Client: The target is a DUF3801 domain-containing protein from Actinomycetota: MASDYGDEAGSKMIDDFMRFAERMGERAMYTRAAQMQKAFQNATRSAQEIAGVGSDEHEQPEWAKLDMQEFQGIGDYDGIKGIIEDRLAAHGVSSAWFPDPETGKEYLLFRIADAKEVWQSFAELARETDDACAKAAEKIREQHEKEPSRDRDDRTLDERAEDAREASAALEAERSTTKALSKEPRFQEMRAK

The starting minibinder is: MTKKELLKELDRRGRALSRLMKLRKKNAPEYSDETAEEFAEFIAKEKKEFKEFAAEVFAEIAK

This is the structural model for those sequences.
Amino acid sequence: MASDYGDEAGSKMIDDFMRFAERMGERAMYTRAAQMQKAFQNATRSAQEIAGVGSDEHEQPEWAKLDMQEFQGIGDYDGIKGIIEDRLAAHGVSSAWFPDPETGKEYLLFRIADAKEVWQSFAELARETDDACAKAAEKIREQHEKEPSRDRDDRTLDERAEDAREASAALEAERSTTKALSKEPRFQEMRAK
Amino acid sequence: MTKKELLKELDRRGRALSRLMKLRKKNAPEYSDETAEEFAEFIAKEKKEFKEFAAEVFAEIAK
């Protein structure tokens, strides 16, 4: 389980596009971005319909299932799930994935009471998709300009960027793991040093 | 547990996790990098456990 320095969901989307483009190419990245934008827009509408039906004054622990079929057809669906989870977490939405083994369909589970935050999350992602993809393309171009294509050492720049991220993550993971094993209630004192 | 009891427990856990995530967001600007990483890892663990429980609940309800 990677627990790195991920910024907010927007930066996670940029990193996701960069990793996808490195494996599948920029043309595939642009196709995927268009598919994601449409899927986020459709998910926004679906969540808005759920919010419109919303729980009434009766107190019920009601859960919604949002169909993920459109996302499941997009390349690197697991990466998209991570983007959605991070954005939902930023809005304080508890969510889960429910795979139906008989059909292969997967659903996003969330409390109906959170439906507004869910559609806001999808709307934000829909609006951010094109910019994140463009920024990923820009970063890929910058990496290419720093590596002379004919004279580049194999994987030197990619290895340096990956090494820096891994080193930083390893240091923070080591420190966090040590403190996470503590039984002290540090969360009562959630403040900067 | 009955289906109703399972859904109530899932709701309880969901509300608790939501409060934890909101607390992190509220206090994040004041966290040191070390504290932010620890909190993020704690929440990641709690999210994983919540997701596993939710999957079990909804699988049971679907029977």
């Amino acid at each position: 389980m990677a627990s790195d320095y991920g910024d907010e969901a927007g930066s996670k989307m940029i990193d996701d596009f960069m990793r996808f483009a490195e494996r599948m190419g920029e043309r595939a990245m642009y196709t995927r971005a268009a598919q994601m934008q449409k899927a986020f827009q459709n998910a926004t509408r679906s969540a808005q319909e759920i919010a419109g039906v919303g729980s009434d004054e009766h107190e019920q622990p009601e859960w919604a299932k949002l169909d993920m079929q459109e996302f499941q057809g997009i390349g690197d669906y697991d990466g998209i799930k991570g983007i959605i989870e991070d954005r939902l977490a930023a809005h304080g939405v508890s969510s889960a994935w429910f795979p139906d083994p008989e059909t292969g369909k997967e659903y996003l589970l969330f409390r109906i009471a959170d439906a507004k935050e869910v559609w806001q999350s999808f709307a934000e992602l829909a609006r951010e998709t094109d910019d994140a993809c463009a920024k990923a393309a820009e970063k890929i171009r910058e990496q290419h300009e720093k590596e002379p294509s004919r004279d580049r050492d194999d994987r030197t720049l990619d290895e340096r960027a990956e090494d820096a991220r891994e080193a930083s993550a390893a240091l923070e993971a080591e420190r966090s793991t040590t403190k996470a094993l503590s039984k002290e209630p540090r969360f009562q004192e959630m403040r900067a040093k | 547990m009955t289906k109703k009891e399972l859904l109530k427990e899932l709701d309880r856990r969901g509300r608790a996790l939501s409060r934890l995530m909101k607390l992190r967001k509220k206090n994040a600007p004041e966290y040191s990098d070390e504290t932010a990483e620890e909190f993020a890892e704690f929440i990641a663990k709690e999210k994983k456990e919540f997701k596993e429980f939710a999957a079990e609940v909804f699988a049971e309800i679907a029977k």

Consultant: All structures and binding effects discussed here are computed, not measured.

Client: The first mutant is G14A/Y31W. The binder's Gly14, in helix 1, hydrogen-bonds through its backbone to target Ser94, while its loop residue Tyr31 has no stable contact. Is predicted binding weaker or stronger?

Consultant: Stronger. Ala14 keeps that bond and adds packing against target Trp63 and Arg111. The binder shifts, and its Leu7 also reaches Trp63. Trp31 stays unengaged, so the helix-friendly methyl of Ala14 is the likelier cause, though it is not tested alone. This becomes the parent.

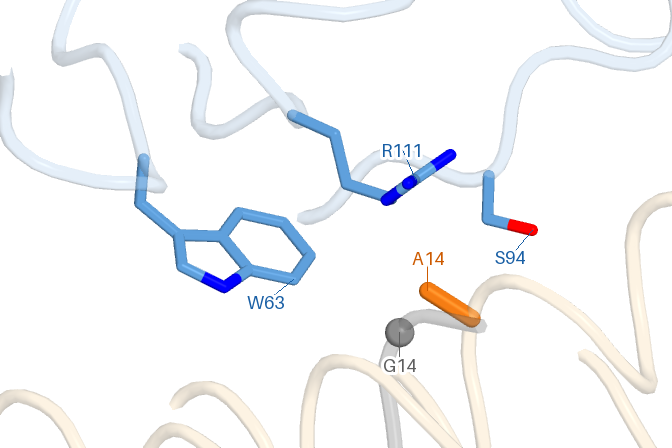
G14A beside target Trp63, Ser94 and Arg111, with the old side chain gray, the new one orange and target residues blue. Here and below, any dashes link polar atoms that lie close in one sampled model; a bond that most other predictions lack is treated as absent in the text.

Client: In M21L/E41S/K48Q, only helix 1's Met21 starts with lasting contacts, against target Ala89, Gly92 and Val93. True or false: predicted binding changes very little.

Consultant: False; it deteriorates. Leu21 misses Val93, and the binder moves, losing its Leu7 contact, its Lys25 bond to target Ala90 and its Phe58 contact with target Lys65. Leucine's shorter reach may be responsible, but the other substitutions could contribute.

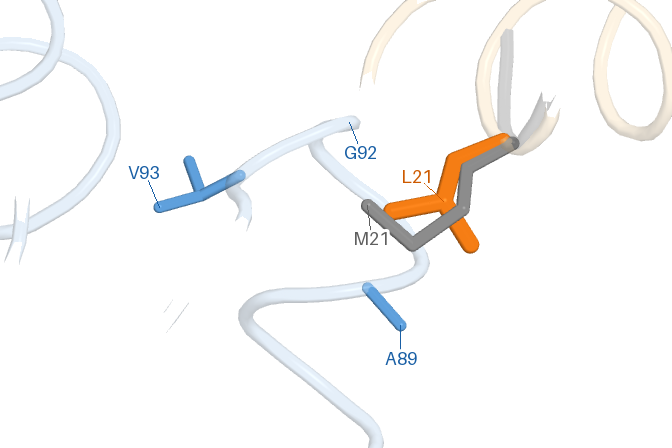
M21L near target Ala89, Gly92 and Val93, with the old binder overlaid on the new pose.

Client: The binder's Arg15, in helix 1, lies against target Arg111. Does R15E give better predicted affinity than the parent has?

Consultant: Yes, better affinity. Glu15 forms a salt bridge with Arg111. Turning repulsion between positive charges into attraction probably explains the gain, even though the binder's Leu7 slips off target Trp63. R15E is carried forward.

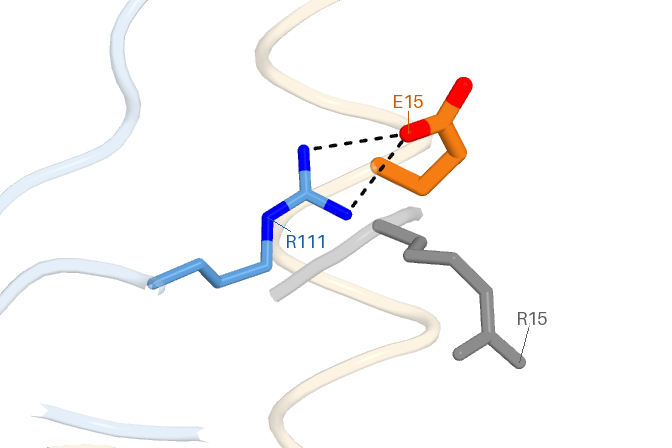
R15E beside target Arg111.

Client: Next is M21W/F50L/A59L. Met21 covers target Ala89, Gly92 and Val93; in helix 2, Phe50 rests on target Trp63, Ser94 and Ser95, and Ala59 grazes target Phe98. Is the binder expected to bind more or less avidly?

Consultant: Far less avidly, it seems. No reliable binding arrangement emerges, so new contacts are unknown. Tryptophan may be too bulky, or leucine may poorly replace the Phe50 ring. The parent stays.

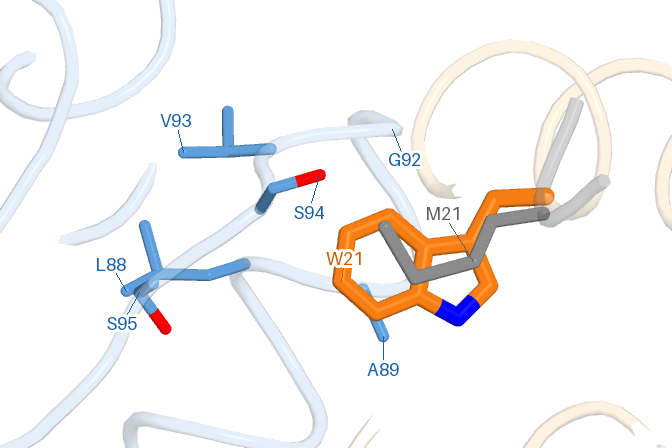
M21W overlaid on the parent's pose, near target Leu88, Ala89, Gly92, Val93, Ser94 and Ser95.

Client: K3L replaces a lysine early in helix 1 that has no regular partner on the target. Weaker or stronger in the model?

Consultant: Weaker. The binder repositions, but Leu3 has no partner either, so the contacts leave this loss unexplained.

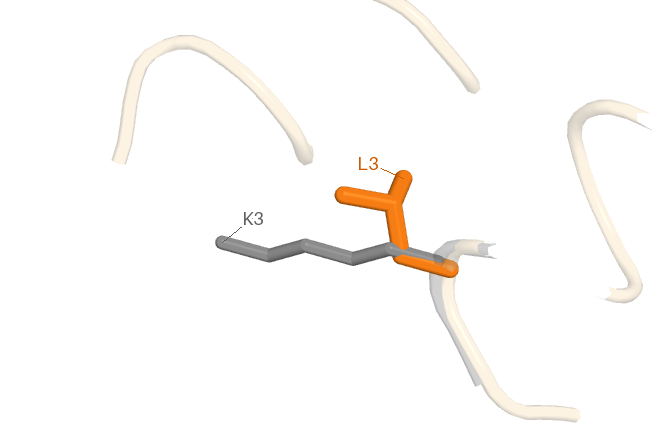
K3L, with the old binder overlaid on the new pose and no target residue close enough to draw.

Client: In K3V/F58W/A62M, the binder's Lys3 and Ala62 start unengaged, while helix 2's Phe58 sits against target Trp63, Lys65, Phe98 and Leu109. True or false: computed binding hardly changes.

Consultant: False; it deteriorates sharply. Trp58 loses Lys65, Met62 picks up Phe98, and Val3 stays free. The larger ring may fit this mostly hydrophobic patch badly, although no single substitution can be blamed.

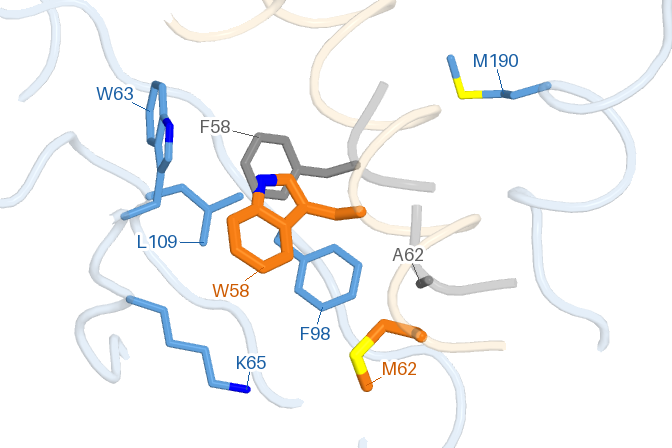
F58W and A62M with target Trp63, Lys65, Phe98, Leu109 and Met190.

Client: E15N/K47Y alters the binder's Glu15, paired with target Arg111, and helix 2's Lys47, which just brushes target Ala89. Does predicted affinity improve?

Consultant: No, it is much poorer. Asn15 hydrogen-bonds to Arg111, Tyr47 to target Ser95, and the binder's Ser18 gains a bond to target Ser94. These neutral bonds may not repay the lost salt bridge, or the tyrosine may carry its own cost.

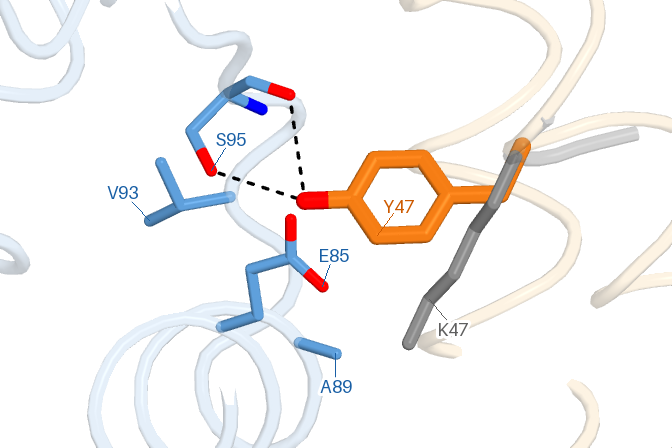
K47Y among target Glu85, Ala89, Val93 and Ser95.

Client: K3M/L10W/E15Y changes three helix 1 residues: the free Lys3, Leu10 against target Trp63, and Glu15 opposite target Arg111. More or less avid binding in the prediction?

Consultant: Much less avid, apparently, with no dependable placement of the binder. Tyrosine cannot supply the negative charge, and tryptophan could crowd Trp63, but both explanations are inferences.

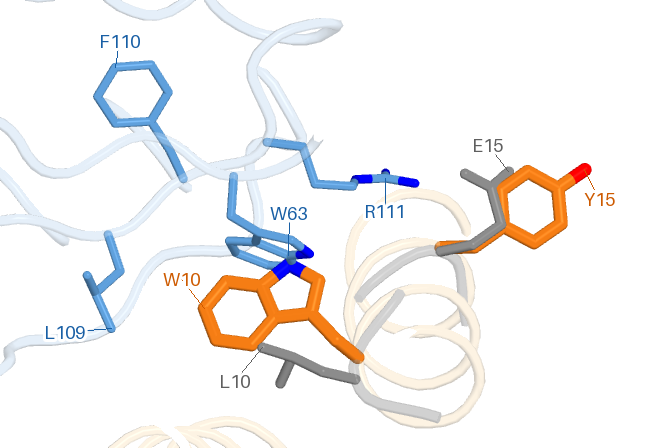
L10W and E15Y overlaid on the parent's pose, near target Trp63, Leu109, Phe110 and Arg111.

Client: E15Q/M21V/F50Y involves the binder's bridge to target Arg111, its methionine on the target's Ala89 to Val93 stretch, and its ring against target Trp63, Ser94 and Ser95. Is modelled binding weaker or stronger?

Consultant: Far weaker, and the complex is too uncertain to read. Glutamine lacks the charge, valine is short and less suited to helices, and tyrosine adds a hydroxyl that may not fit. Any of these could matter.

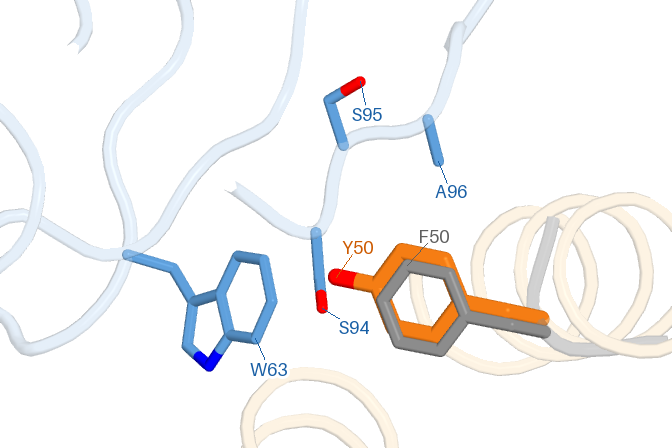
F50Y overlaid on the parent's pose, near target Trp63, Ser94, Ser95 and Ala96.

Client: R19K/E37A changes a residue in each binder helix, neither in sustained contact with the target. True or false: predicted binding changes very little.

Consultant: True. The binder shifts, but both replacements remain unengaged, presumably why they matter little. Neither is kept.

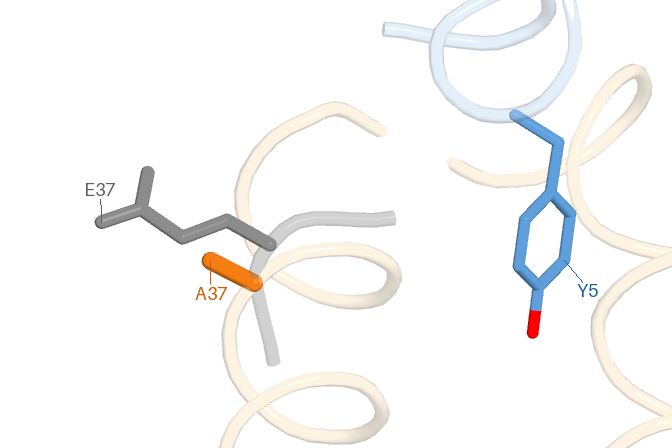
E37A with target Tyr5.

Client: Helix 1's Leu23 has no consistent target contact. Does L23Y raise the expected affinity?

Consultant: No, it is about equal. Tyr23 finds no steady partner either, so its ring seems to add nothing. The parent is unchanged.

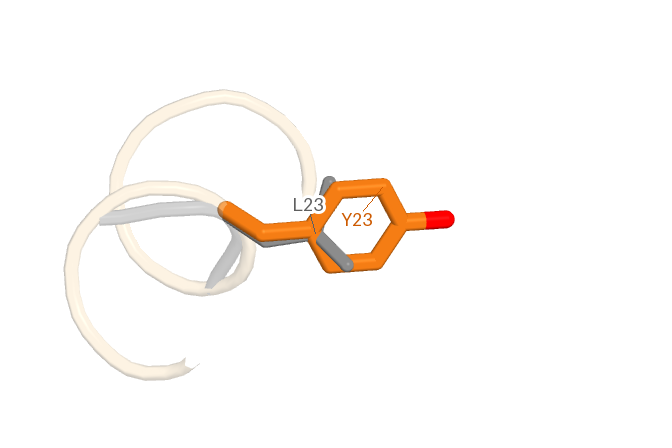
L23Y, with the old binder overlaid on the new pose and no target residue within drawing range.

Client: In L10S/E15D/R24L, the binder's Leu10 starts against target Trp63, Glu15 pairs with target Arg111, and Arg24 skims target Tyr5. Does the mutant bind more or less avidly in the model?

Consultant: Far less avidly, it seems; no convincing complex appears. Serine gives up hydrophobic surface, and aspartate keeps the charge but may be too short. The combination cannot show whether aspartate alone would serve.

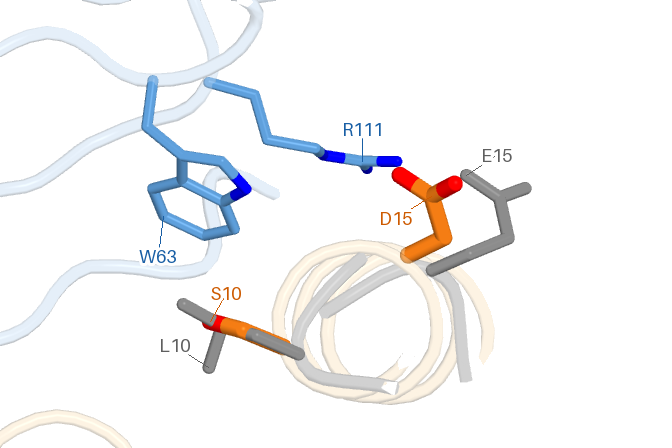
E15D and L10S overlaid on the parent's pose, near target Trp63 and Arg111.

Client: L10P/L17V/K47L replaces binder leucines lying against target Trp63 and Ser94, plus the lysine at the edge of target Ala89. Weaker or stronger, as predicted?

Consultant: Much weaker, with no trustworthy docking. Proline lacks the backbone hydrogen a helix needs and probably distorts helix 1, though the other substitutions may add to the loss.

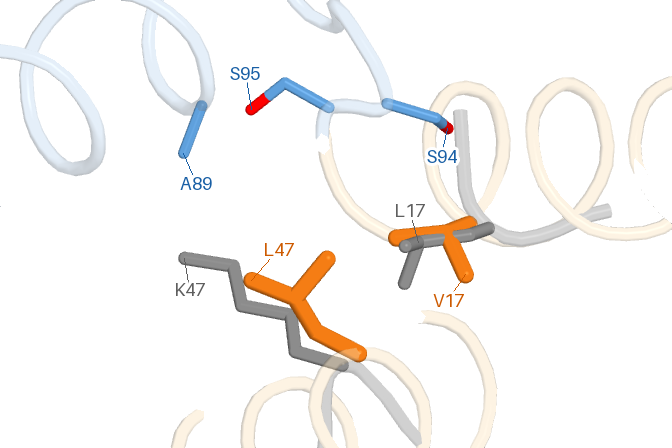
L17V and K47L overlaid on the parent's pose, near target Ala89, Ser94 and Ser95.

Client: A59L/I61L sits late in helix 2, where Ala59 lightly touches target Phe98 and Ile61 is free. True or false: computed binding barely moves.

Consultant: True. Leu59 settles against target Phe98 and Pro101, while Leu61 stays free. The added contact may be too peripheral to count for much, and the parent stays.

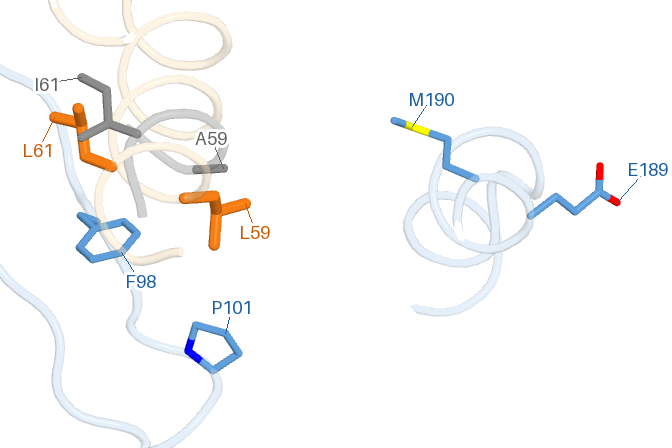
A59L and I61L with target Phe98, Pro101, Glu189 and Met190.

Client: K3H/E41Q alters a residue in each binder helix, both without persistent contacts. Is predicted affinity better than the parent's?

Consultant: No, about equal, so neither is kept. Both replacements remain off the interface, and position 3 apparently does not strictly need lysine.

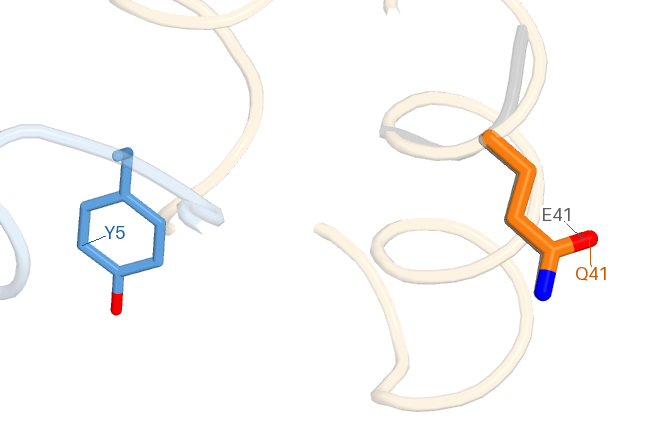
E41Q with target Tyr5.

Client: In M21Y/L23Y/A59L, the binder's Met21 starts on target Ala89, Gly92 and Val93, Leu23 is unengaged, and Ala59 grazes target Phe98. Is the binder expected to bind more or less avidly?

Consultant: More avidly, it seems. Tyr21 keeps methionine's partners, Tyr23 stays free, and Leu59 meets target Phe98 and Pro101. The binder shifts, and its Lys47 gains a salt bridge to target Glu85. Since L23Y alone and A59L with I61L change little, Tyr21 is the likeliest contributor, perhaps lying flat over the small Ala89 and Gly92. The substitutions could also act together. All are kept.

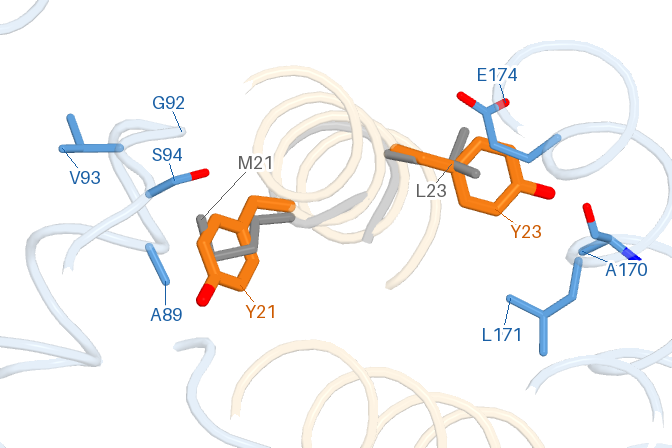
M21Y and L23Y near target Ala89, Gly92, Val93, Ser94, Ala170, Leu171 and Glu174, with the old binder overlaid on the new pose.

Client: Which design is best overall?

Consultant: That last mutant, predicted to bind far better than the start. It carries G14A/R15E/M21Y/L23Y/Y31W/A59L: MTKKELLKELDRRAEALSRLYKYRKKNAPEWSDETAEEFAEFIAKEKKEFKEFAAEVFLEIAK

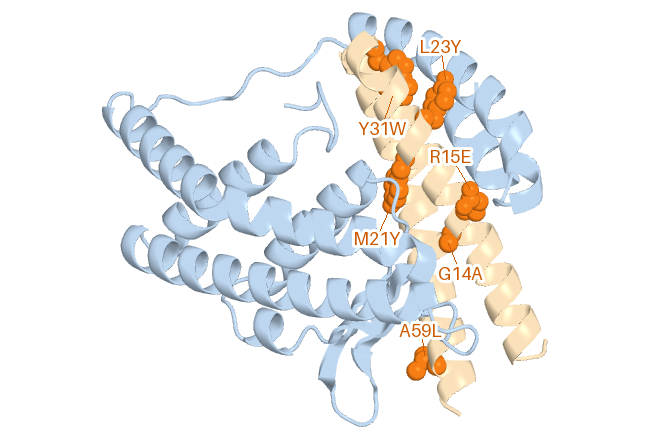
The whole final complex, with the target pale blue, the binder pale orange and side chains that differ from the start as orange spheres.

Client: What does this target want from a binder?

Consultant: The predictions favor hydrophobic cover for the target's strands: binder Leu10, Ala14 and Phe50 around target Trp63, and Phe58 across Trp63, Lys65, Phe98 and Leu109. Along the target's Ala89 to Ser94 stretch, they favor Leu17 and Tyr21 for packing, with Ser18 and Lys25 hydrogen-bonding to the backbone. They also favor complementary charges: binder Glu15 opposite target Arg111, the clearest single gain, and binder Lys47 and Lys51 opposite target Glu85.

They disfavor arginine at binder position 15 and, for unclear reasons, leucine at 3. With less certainty, since these come in combinations, they argue against replacing Leu10, Glu15, Phe50 or Phe58, and against leucine, valine or tryptophan at 21. Extra contacts alone do not ensure better predicted binding.